# Reading a minibinder's interface with a DUF488 domain-containing protein

The target is a DUF488 domain-containing protein: MTQILEVFTGRIQDWREWHNSDVLFYDITLKSGDRVFAPSAELLYPYKQGLINSREYGEIYYRLLRQRYRKDPEPFEWLIRQRRIALTCYCGHGKFCHRHLLKRPLRKLCEKEGILFIDRGEPQWQSPLVDPENRERRSGR

The starting minibinder is: NSEDKIQELIDKIKNAKDDDELIKFKEIFKEMLNYFLNLKRKGKLTPEDMEIFLILRRFFPGFRKEFDKALKKLQQ

Co-folded model of the target and the binder:
């Protein structure tokens, strides 16, 4: 039977929406998460200060992940053998974030290991009640 | 209740303007753990509170050791 990995991305602040699901809610932040998949402080803080742009950030982040994989592949091998994961951080929806970047090396590793990678995207949890931002979005902005 | 307190602490982490002080985040997680320990000490720890505690341990692998220390005390 073909092994499958379903990958979501999400926000840590939406934890209530995930905790009753069979999806492994996985914090990949430097602050509180598994640092194997987090940006280093030497990458994250210069980026927040505007010293590194998002292209440079991505290149450095992928290099960090390759170095970490070569030193110890076990955390990566473990992660791709989960059935359903949500890669989470504190950034808002639609913002540049390593949670979106991590999908590429995981997909490549899945392909190498014969695991079917399915990108499920990032669910958004919306209030049914109208607020000023939702009203304007509904009007076509 | 436990879910509201945890959401409050998560919001503190999200809104922290000084992201480069890992000690500050460690203290927020200590506050979260102490919340459950205080419920135990007061005899108010419910099975639902324990379920939430165990979910949080899974959610925040960066603090697994701290959660495990607290878990031993909660099970006494």
């Amino acid at each position: 039977m073909t092994q499958i990995l379903e990958v979501f991305t999400g926000r840590i602040q939406d934890w209530r929406e995930w905790h009753n699901s069979d999806v492994l809610f996985y914090d990949i932040t430097l602050k509180s998460g598994d640092r194997v998949f987090a940006p280093s402080a030497e990458l994250l803080y210069p980026y927040k200060q505007g010293l590194i742009n998002s292209r440079e950030y991505g290149e450095i982040y992928y290099r960090l992940l390759r170095q970490r994989y070569r030193k110890d592949p076990e955390p990566f091998e473990w992660l791709i053998r989960q059935r359903r994961i949500a890669l989470t951080c504190y950034c808002g929806h639609g913002k540049f974030c390593h949670r979106h970047l991590l999908k590429r090396p995981l997909r490549k590793l899945c392909e190498k290991e014969g695991i079917l990678f399915i990108d499920r995207g990032e669910p958004q949890w919306q209030s049914p009640l109208v607020d000023p931002e939702n009203r304007e979005r509904r009007s076509g902005r | 209740n436990s879910e509201d307190k945890i959401q409050e602490l998560i919001d503190k982490i999200k809104n922290a303007k000084d992201d480069d002080e890992l000690i500050k985040f460690k203290e927020i997680f200590k506050e979260m753990l102490n919340y459950f320990l205080n419920l135990k000490r007061k005899g108010k720890l419910t099975p639902e509170d324990m379920e939430i505690f165990l979910i949080l341990r899974r959610f925040f692998p960066g603090f697994r050791k701290e959660f495990d220390k607290a878990l031993k005390k909660l099970q006494q």

Every structure and outcome here is computed by a structure prediction model, and none has been tested experimentally.

## The ends of helix 1 and the loop after helix 3

The first mutant, D19L at the end of helix 1, is predicted to impair binding. The binder's Asp19 makes a backbone hydrogen bond to target Tyr45, whereas with leucine the model cannot place the binder reliably. A backbone bond need not depend on the side chain, so aspartate may matter by supporting the local shape. The starting design remains the incumbent, the design to beat.

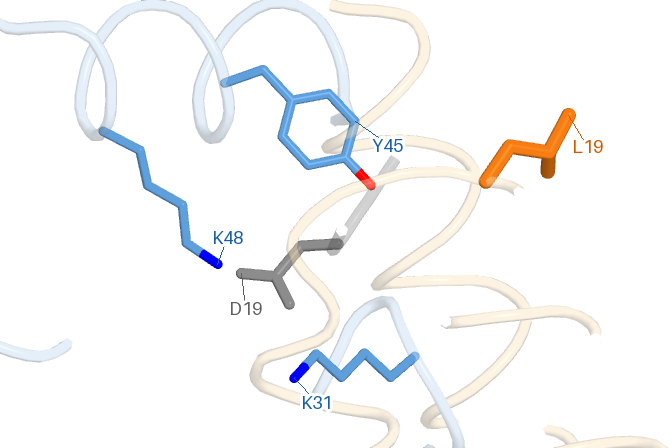
D19L laid onto the earlier pose, with the old side chain gray, the new one orange, and target Lys31, Tyr45 and Lys48 blue. Dashes in these pictures mark polar contacts in a single prediction; a bond that most other predictions lack is treated as absent in the text.

Pairing D4F in helix 1 with F60P in the loop after helix 3 makes binding less likely, by the model. In the incumbent, Asp4 forms a salt bridge with target Arg16, and Phe60 rests against target Ile12, Asp27 and Ser32. The mutant has no dependable pose. It gives up a charge at one site and a ring at the other, and either could be responsible.

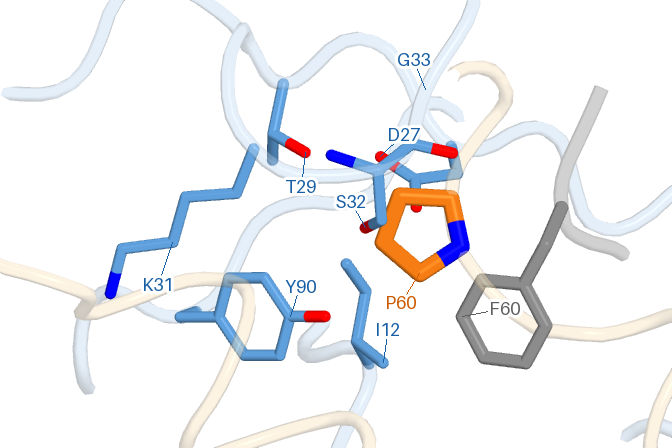
F60P laid onto the earlier pose, near target Ile12, Asp27 and Ser32.

## Around the target's Lys31, Trp15 and Tyr45

F25M and I28V, both in helix 2, leave predicted binding about the same. The binder's Phe25 lies against target Lys31, which methionine only grazes, while position 28 makes no lasting contact with either side chain. The interface seems to tolerate lighter packing here, but the pair is not kept.

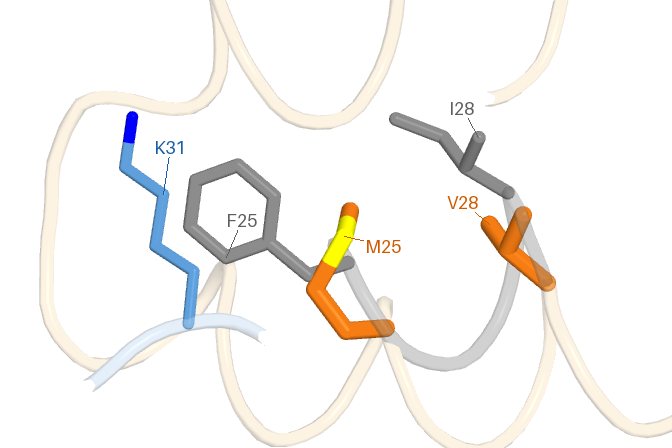
F25M and I28V with target Lys31.

Shortening a helix 1 side chain with I6V makes no clear difference to the prediction. Valine sits against target Trp15 as isoleucine does, so the extra carbon appears dispensable. The incumbent keeps Ile6.

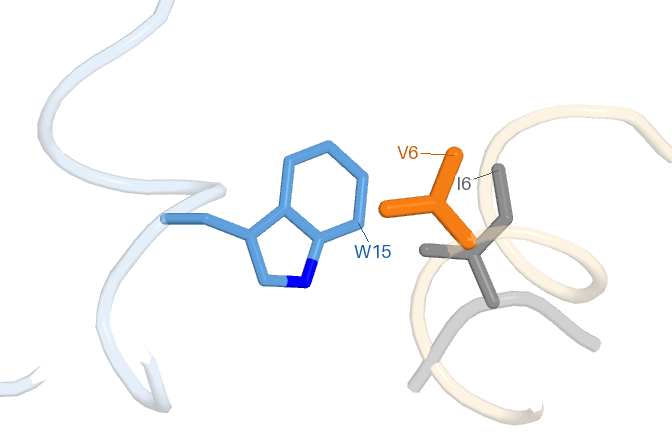
I6V beside target Trp15.

With D20E, in the loop after helix 1, the design is about as likely to bind, by the model. Asp20 has no stable partner, whereas Glu20 makes a backbone hydrogen bond to target Tyr45. Elsewhere, binder Phe59 loses contact with target His19, perhaps offsetting the gain. Asp20 stays.

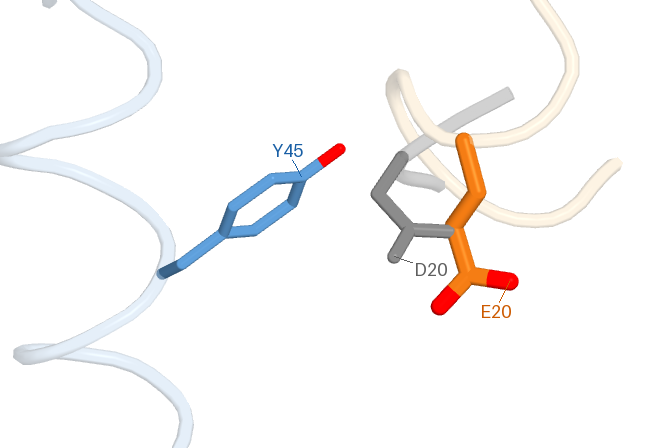
D20E beside target Tyr45.

F63Y, in the loop after helix 3, has little predicted effect. Phe63 leans on target Ser32, while tyrosine merely brushes target Lys31, Ser32 and Arg35, and binder Glu3 loses its salt bridge to target Arg16. Retaining an aromatic ring may be enough here. The incumbent is unchanged.

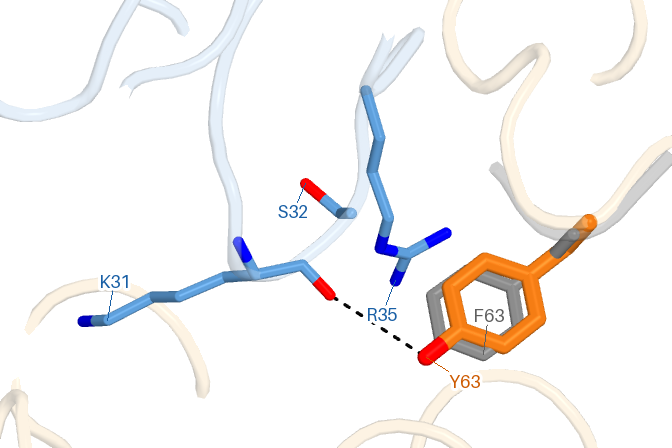
F63Y with target Lys31, Ser32 and Arg35.

## Against the target's aromatic side chains

F59M in helix 3 is predicted to improve binding greatly. Phe59 contacts the target's Trp15, His19 and Phe25; methionine keeps Trp15 and Phe25, and the salt bridge from binder Glu3 to target Arg16 disappears. These losses do not explain the gain, though a flexible, nonpolar chain may fit among the target's rings more comfortably than another rigid ring. This mutant becomes the incumbent.

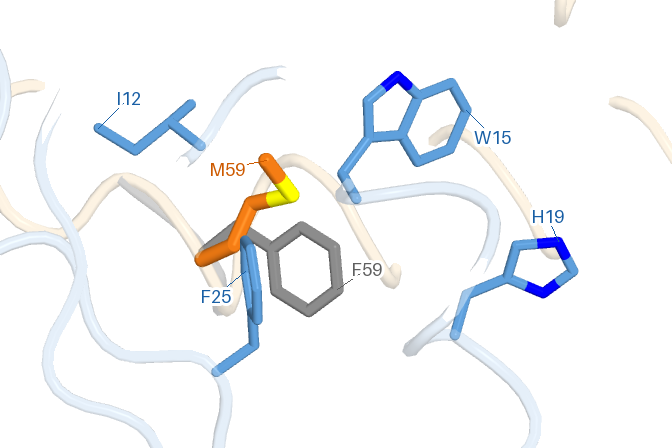
F59M among target Ile12, Trp15, His19 and Phe25.

Adding K17N, late in helix 1, makes the design more likely to bind, by the model. Lys17 has no consistent contact, but Asn17 settles against target Tyr90. Binder Asp20 gains salt bridges to target Lys31 and Lys48, and binder Phe25 reaches target Ser32, although helix 1 gives up hydrogen bonds to target Arg16 and Lys31. Removing a positive charge near the target's lysines plausibly helps this region fit. K17N is carried forward.

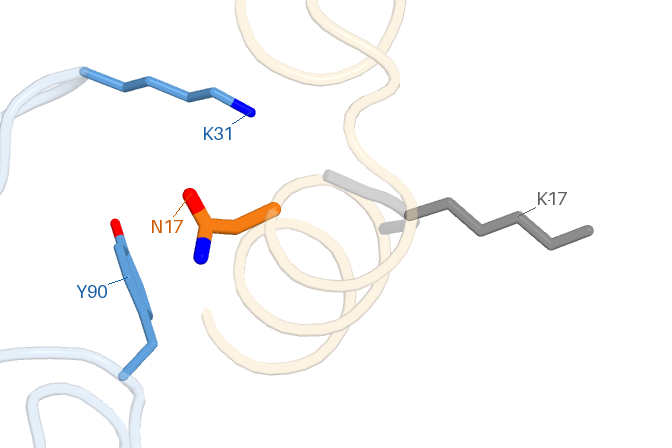
K17N with target Lys31 and Tyr90, the old binder laid onto the new pose.

## Near the target's Asp27, Arg16 and Tyr90

The loop mutant F60H is far less likely to bind, by the model. Phenylalanine's packing against target Ile12 and Asp27 gives way to a hydrogen bond from histidine to Asp27. A polar group must shed water to make such a bond, so the exchange probably fails to repay the lost nonpolar contact.

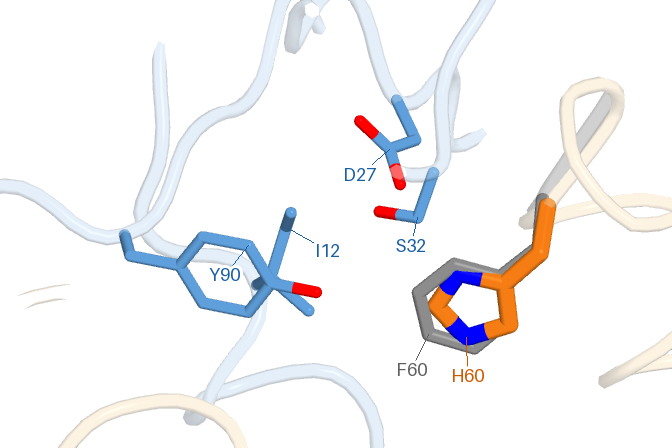
F60H with target Ile12, Asp27, Ser32 and Tyr90.

Early in helix 1, D4W is predicted to impair binding severely. The salt bridge to target Arg16 goes, and tryptophan finds no lasting partner. Binder Gln7 also loses its hold on target Gln13, Trp15 and Arg16, and new contacts from binder Ile13 and Ile55 do not compensate. Asp4 may help position this whole stretch of helix, which would also fit the earlier mutant containing D4F.

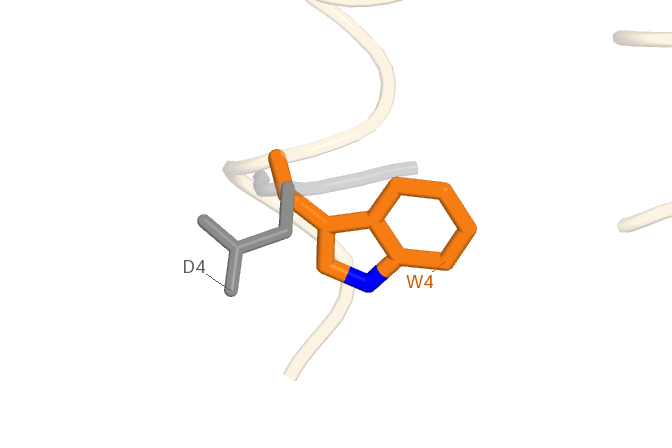
D4W, the old binder laid onto the new pose, with no target residue near enough to draw.

Enlarging the helix 2 ring with F25W lowers the modelled likelihood of binding. The binder's Phe25 spans target Lys31, Ser32 and Tyr90, while tryptophan keeps only Lys31. Binder Asn17 also leaves target Tyr90, and binder Asp20 loses its salt bridges, suggesting that the extra bulk disturbs its neighbours.

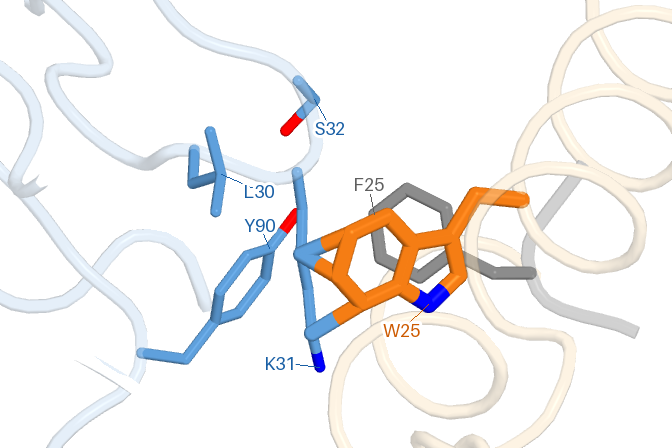
F25W with target Leu30, Lys31, Ser32 and Tyr90.

Predicted binding suffers badly with I13Y in helix 1. Either side chain contacts target Tyr90, but with tyrosine, binder Asn17 loses that same partner and binder Asp20 parts from target Lys48. Binder Gln7 does gain a hydrogen bond to target Arg16. The ring may crowd a space better suited to compact isoleucine.

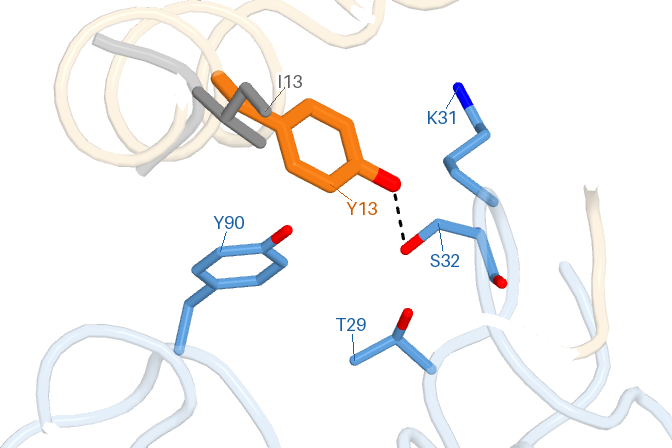
I13Y with target Thr29, Lys31, Ser32 and Tyr90.

## The loop facing the target's Ser32 and Gly33

F63D makes binding much less likely, by the model. Phe63 lies against target Ser32 in the incumbent, and the aspartate mutant yields no trustworthy pose. Since tyrosine is tolerated in the starting design, this position seems to prefer a large, uncharged ring to a small acid.

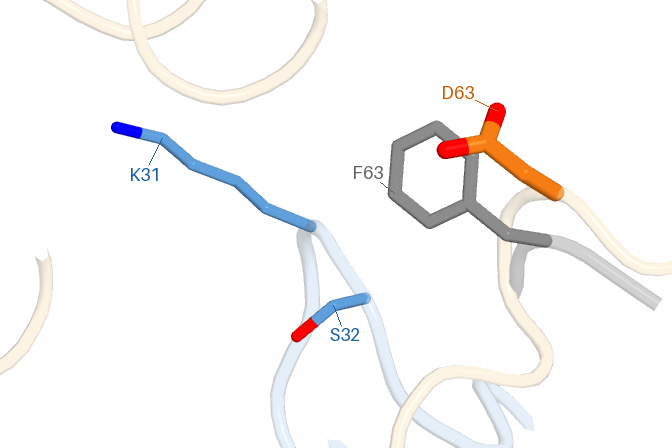
F63D laid onto the earlier pose, with target Lys31 and Ser32.

The model predicts a large impairment for F60N. Asparagine replaces the ring that covers target Ile12 and Asp27, and the binder's placement becomes uncertain. Together with F60H, this suggests that position 60 needs nonpolar surface, even beside a charged target residue.

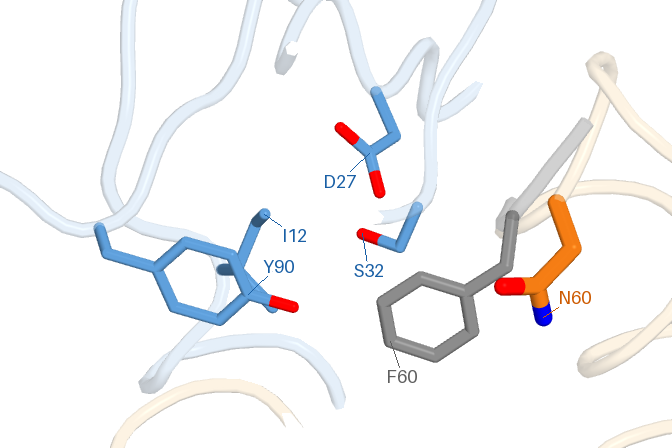
F60N with target Ile12, Asp27, Ser32 and Tyr90.

G62T is expected to impair binding sharply. Gly62 hydrogen-bonds backbone to backbone with target Ser32 and Gly33, whereas threonine bonds only to the Gly33 backbone. Helix 1 gains backbone hydrogen bonds to target Lys31, but the binder loses its Asn17 packing and Asp20 salt bridges. Glycine can adopt backbone angles that branched threonine resists, and this loop may need them. The incumbent still carries only F59M and K17N.

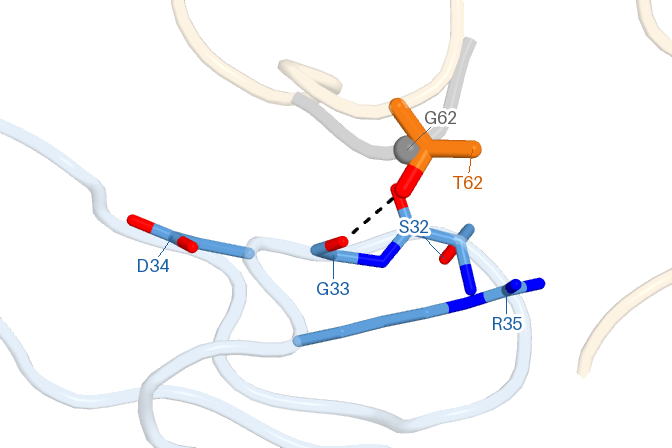
G62T with target Ser32, Gly33, Asp34 and Arg35.

## Helix 3 and the start of helix 2

I55F in helix 3 is predicted to improve binding. Ile55 meets only target His19, while phenylalanine reaches the target's Trp15, Trp18, His19 and Phe25. Binder Glu3, Gln7 and Asp20 also gain packing against target His19, Trp15 and Tyr45, respectively. The ring probably fills an aromatic patch that isoleucine leaves partly uncovered. This mutant takes over as incumbent.

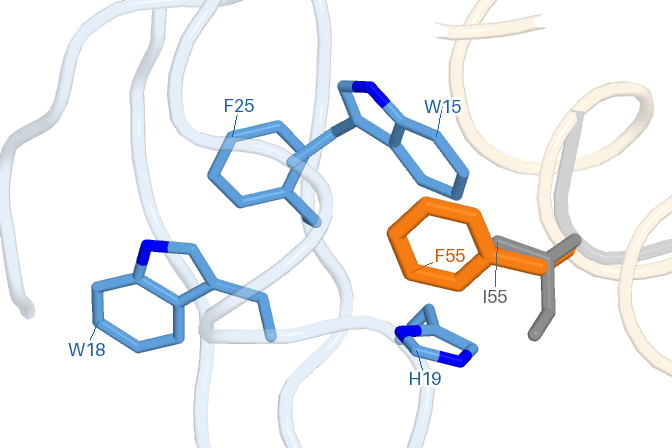
I55F among target Trp15, Trp18, His19 and Phe25.

The prediction hardly moves with L22E in helix 2. Leucine and glutamate alike only skim target Lys31, so the added negative charge produces no salt bridge. Binder Gln7 loses its packing against target Trp15 at little apparent cost. Leu22 is retained.

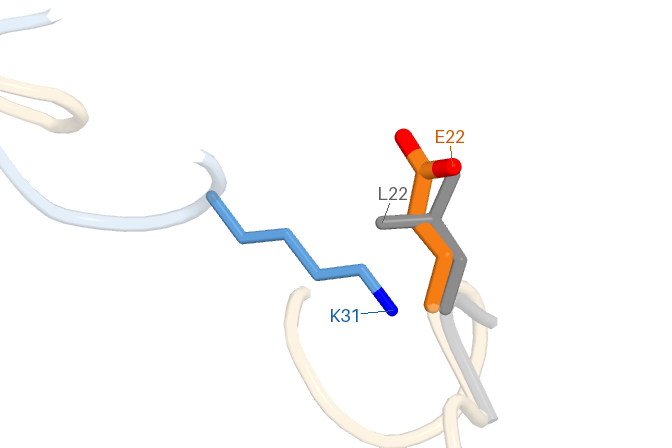
L22E beside target Lys31.

Combining E21N, in the loop before helix 2, with F25M gives a design more likely to bind, by the model. Glu21 grazes target Lys31, while Asn21 has no persistent contact. Met25 keeps target Lys31 but lets go of Ser32 and Tyr90, and binder Leu22 now presses against Lys31 too. The region may fit better around that lysine, but the contacts do not clearly explain the gain. Neither mutation is tested alone, so neither gets the credit, and both are kept.

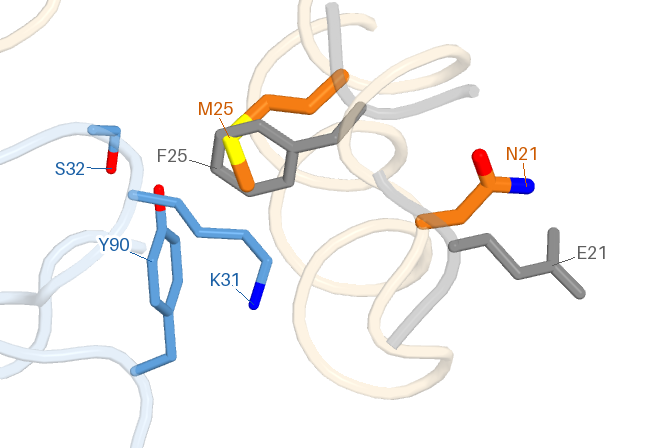
F25M and E21N with target Lys31, Ser32 and Tyr90.

## The whole interface

The best design carries K17N, E21N, F25M, I55F and F59M, and by the model it is far more likely to bind than the start, with a confidently predicted interface.

Its sequence is: NSEDKIQELIDKIKNANDDDNLIKMKEIFKEMLNYFLNLKRKGKLTPEDMEIFLFLRRMFPGFRKEFDKALKKLQQ

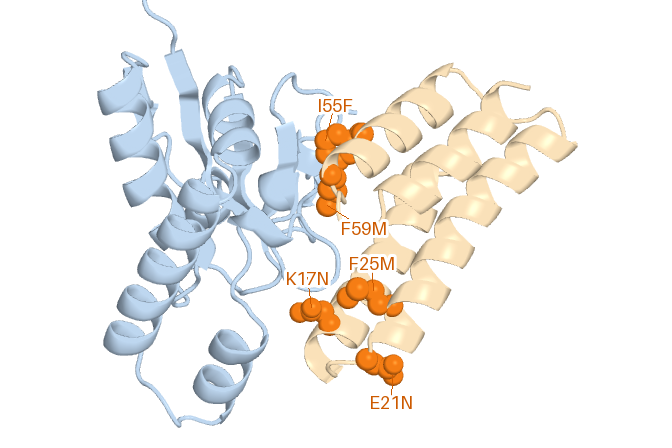
The final complex, with the target pale blue, the binder pale orange, and side chains that differ from the start as orange spheres.

The predictions favor nonpolar cover over the target's Trp15 and neighbouring rings: phenylalanine at binder position 55, flexible methionine at 59, and aliphatic side chains at 6 and 10. Alongside these, they favor an acid at binder position 4 for target Arg16, with binder Gln7 hydrogen-bonding to target Gln13 and Trp15. The loop after helix 3 does best with phenylalanine at 60, glycine at 62 and an aromatic ring at 63. Around target Lys31 and Tyr90, the preferred binder offers compact Ile13, neutral Asn17 and acidic Asp20, plus Asn21 and Met25 as a pair.

The predictions argue against larger rings at binder positions 13 and 25, hydrophobic replacements for Asp4 or Asp19, polar residues at 60, a branched residue at 62 and an acid at 63.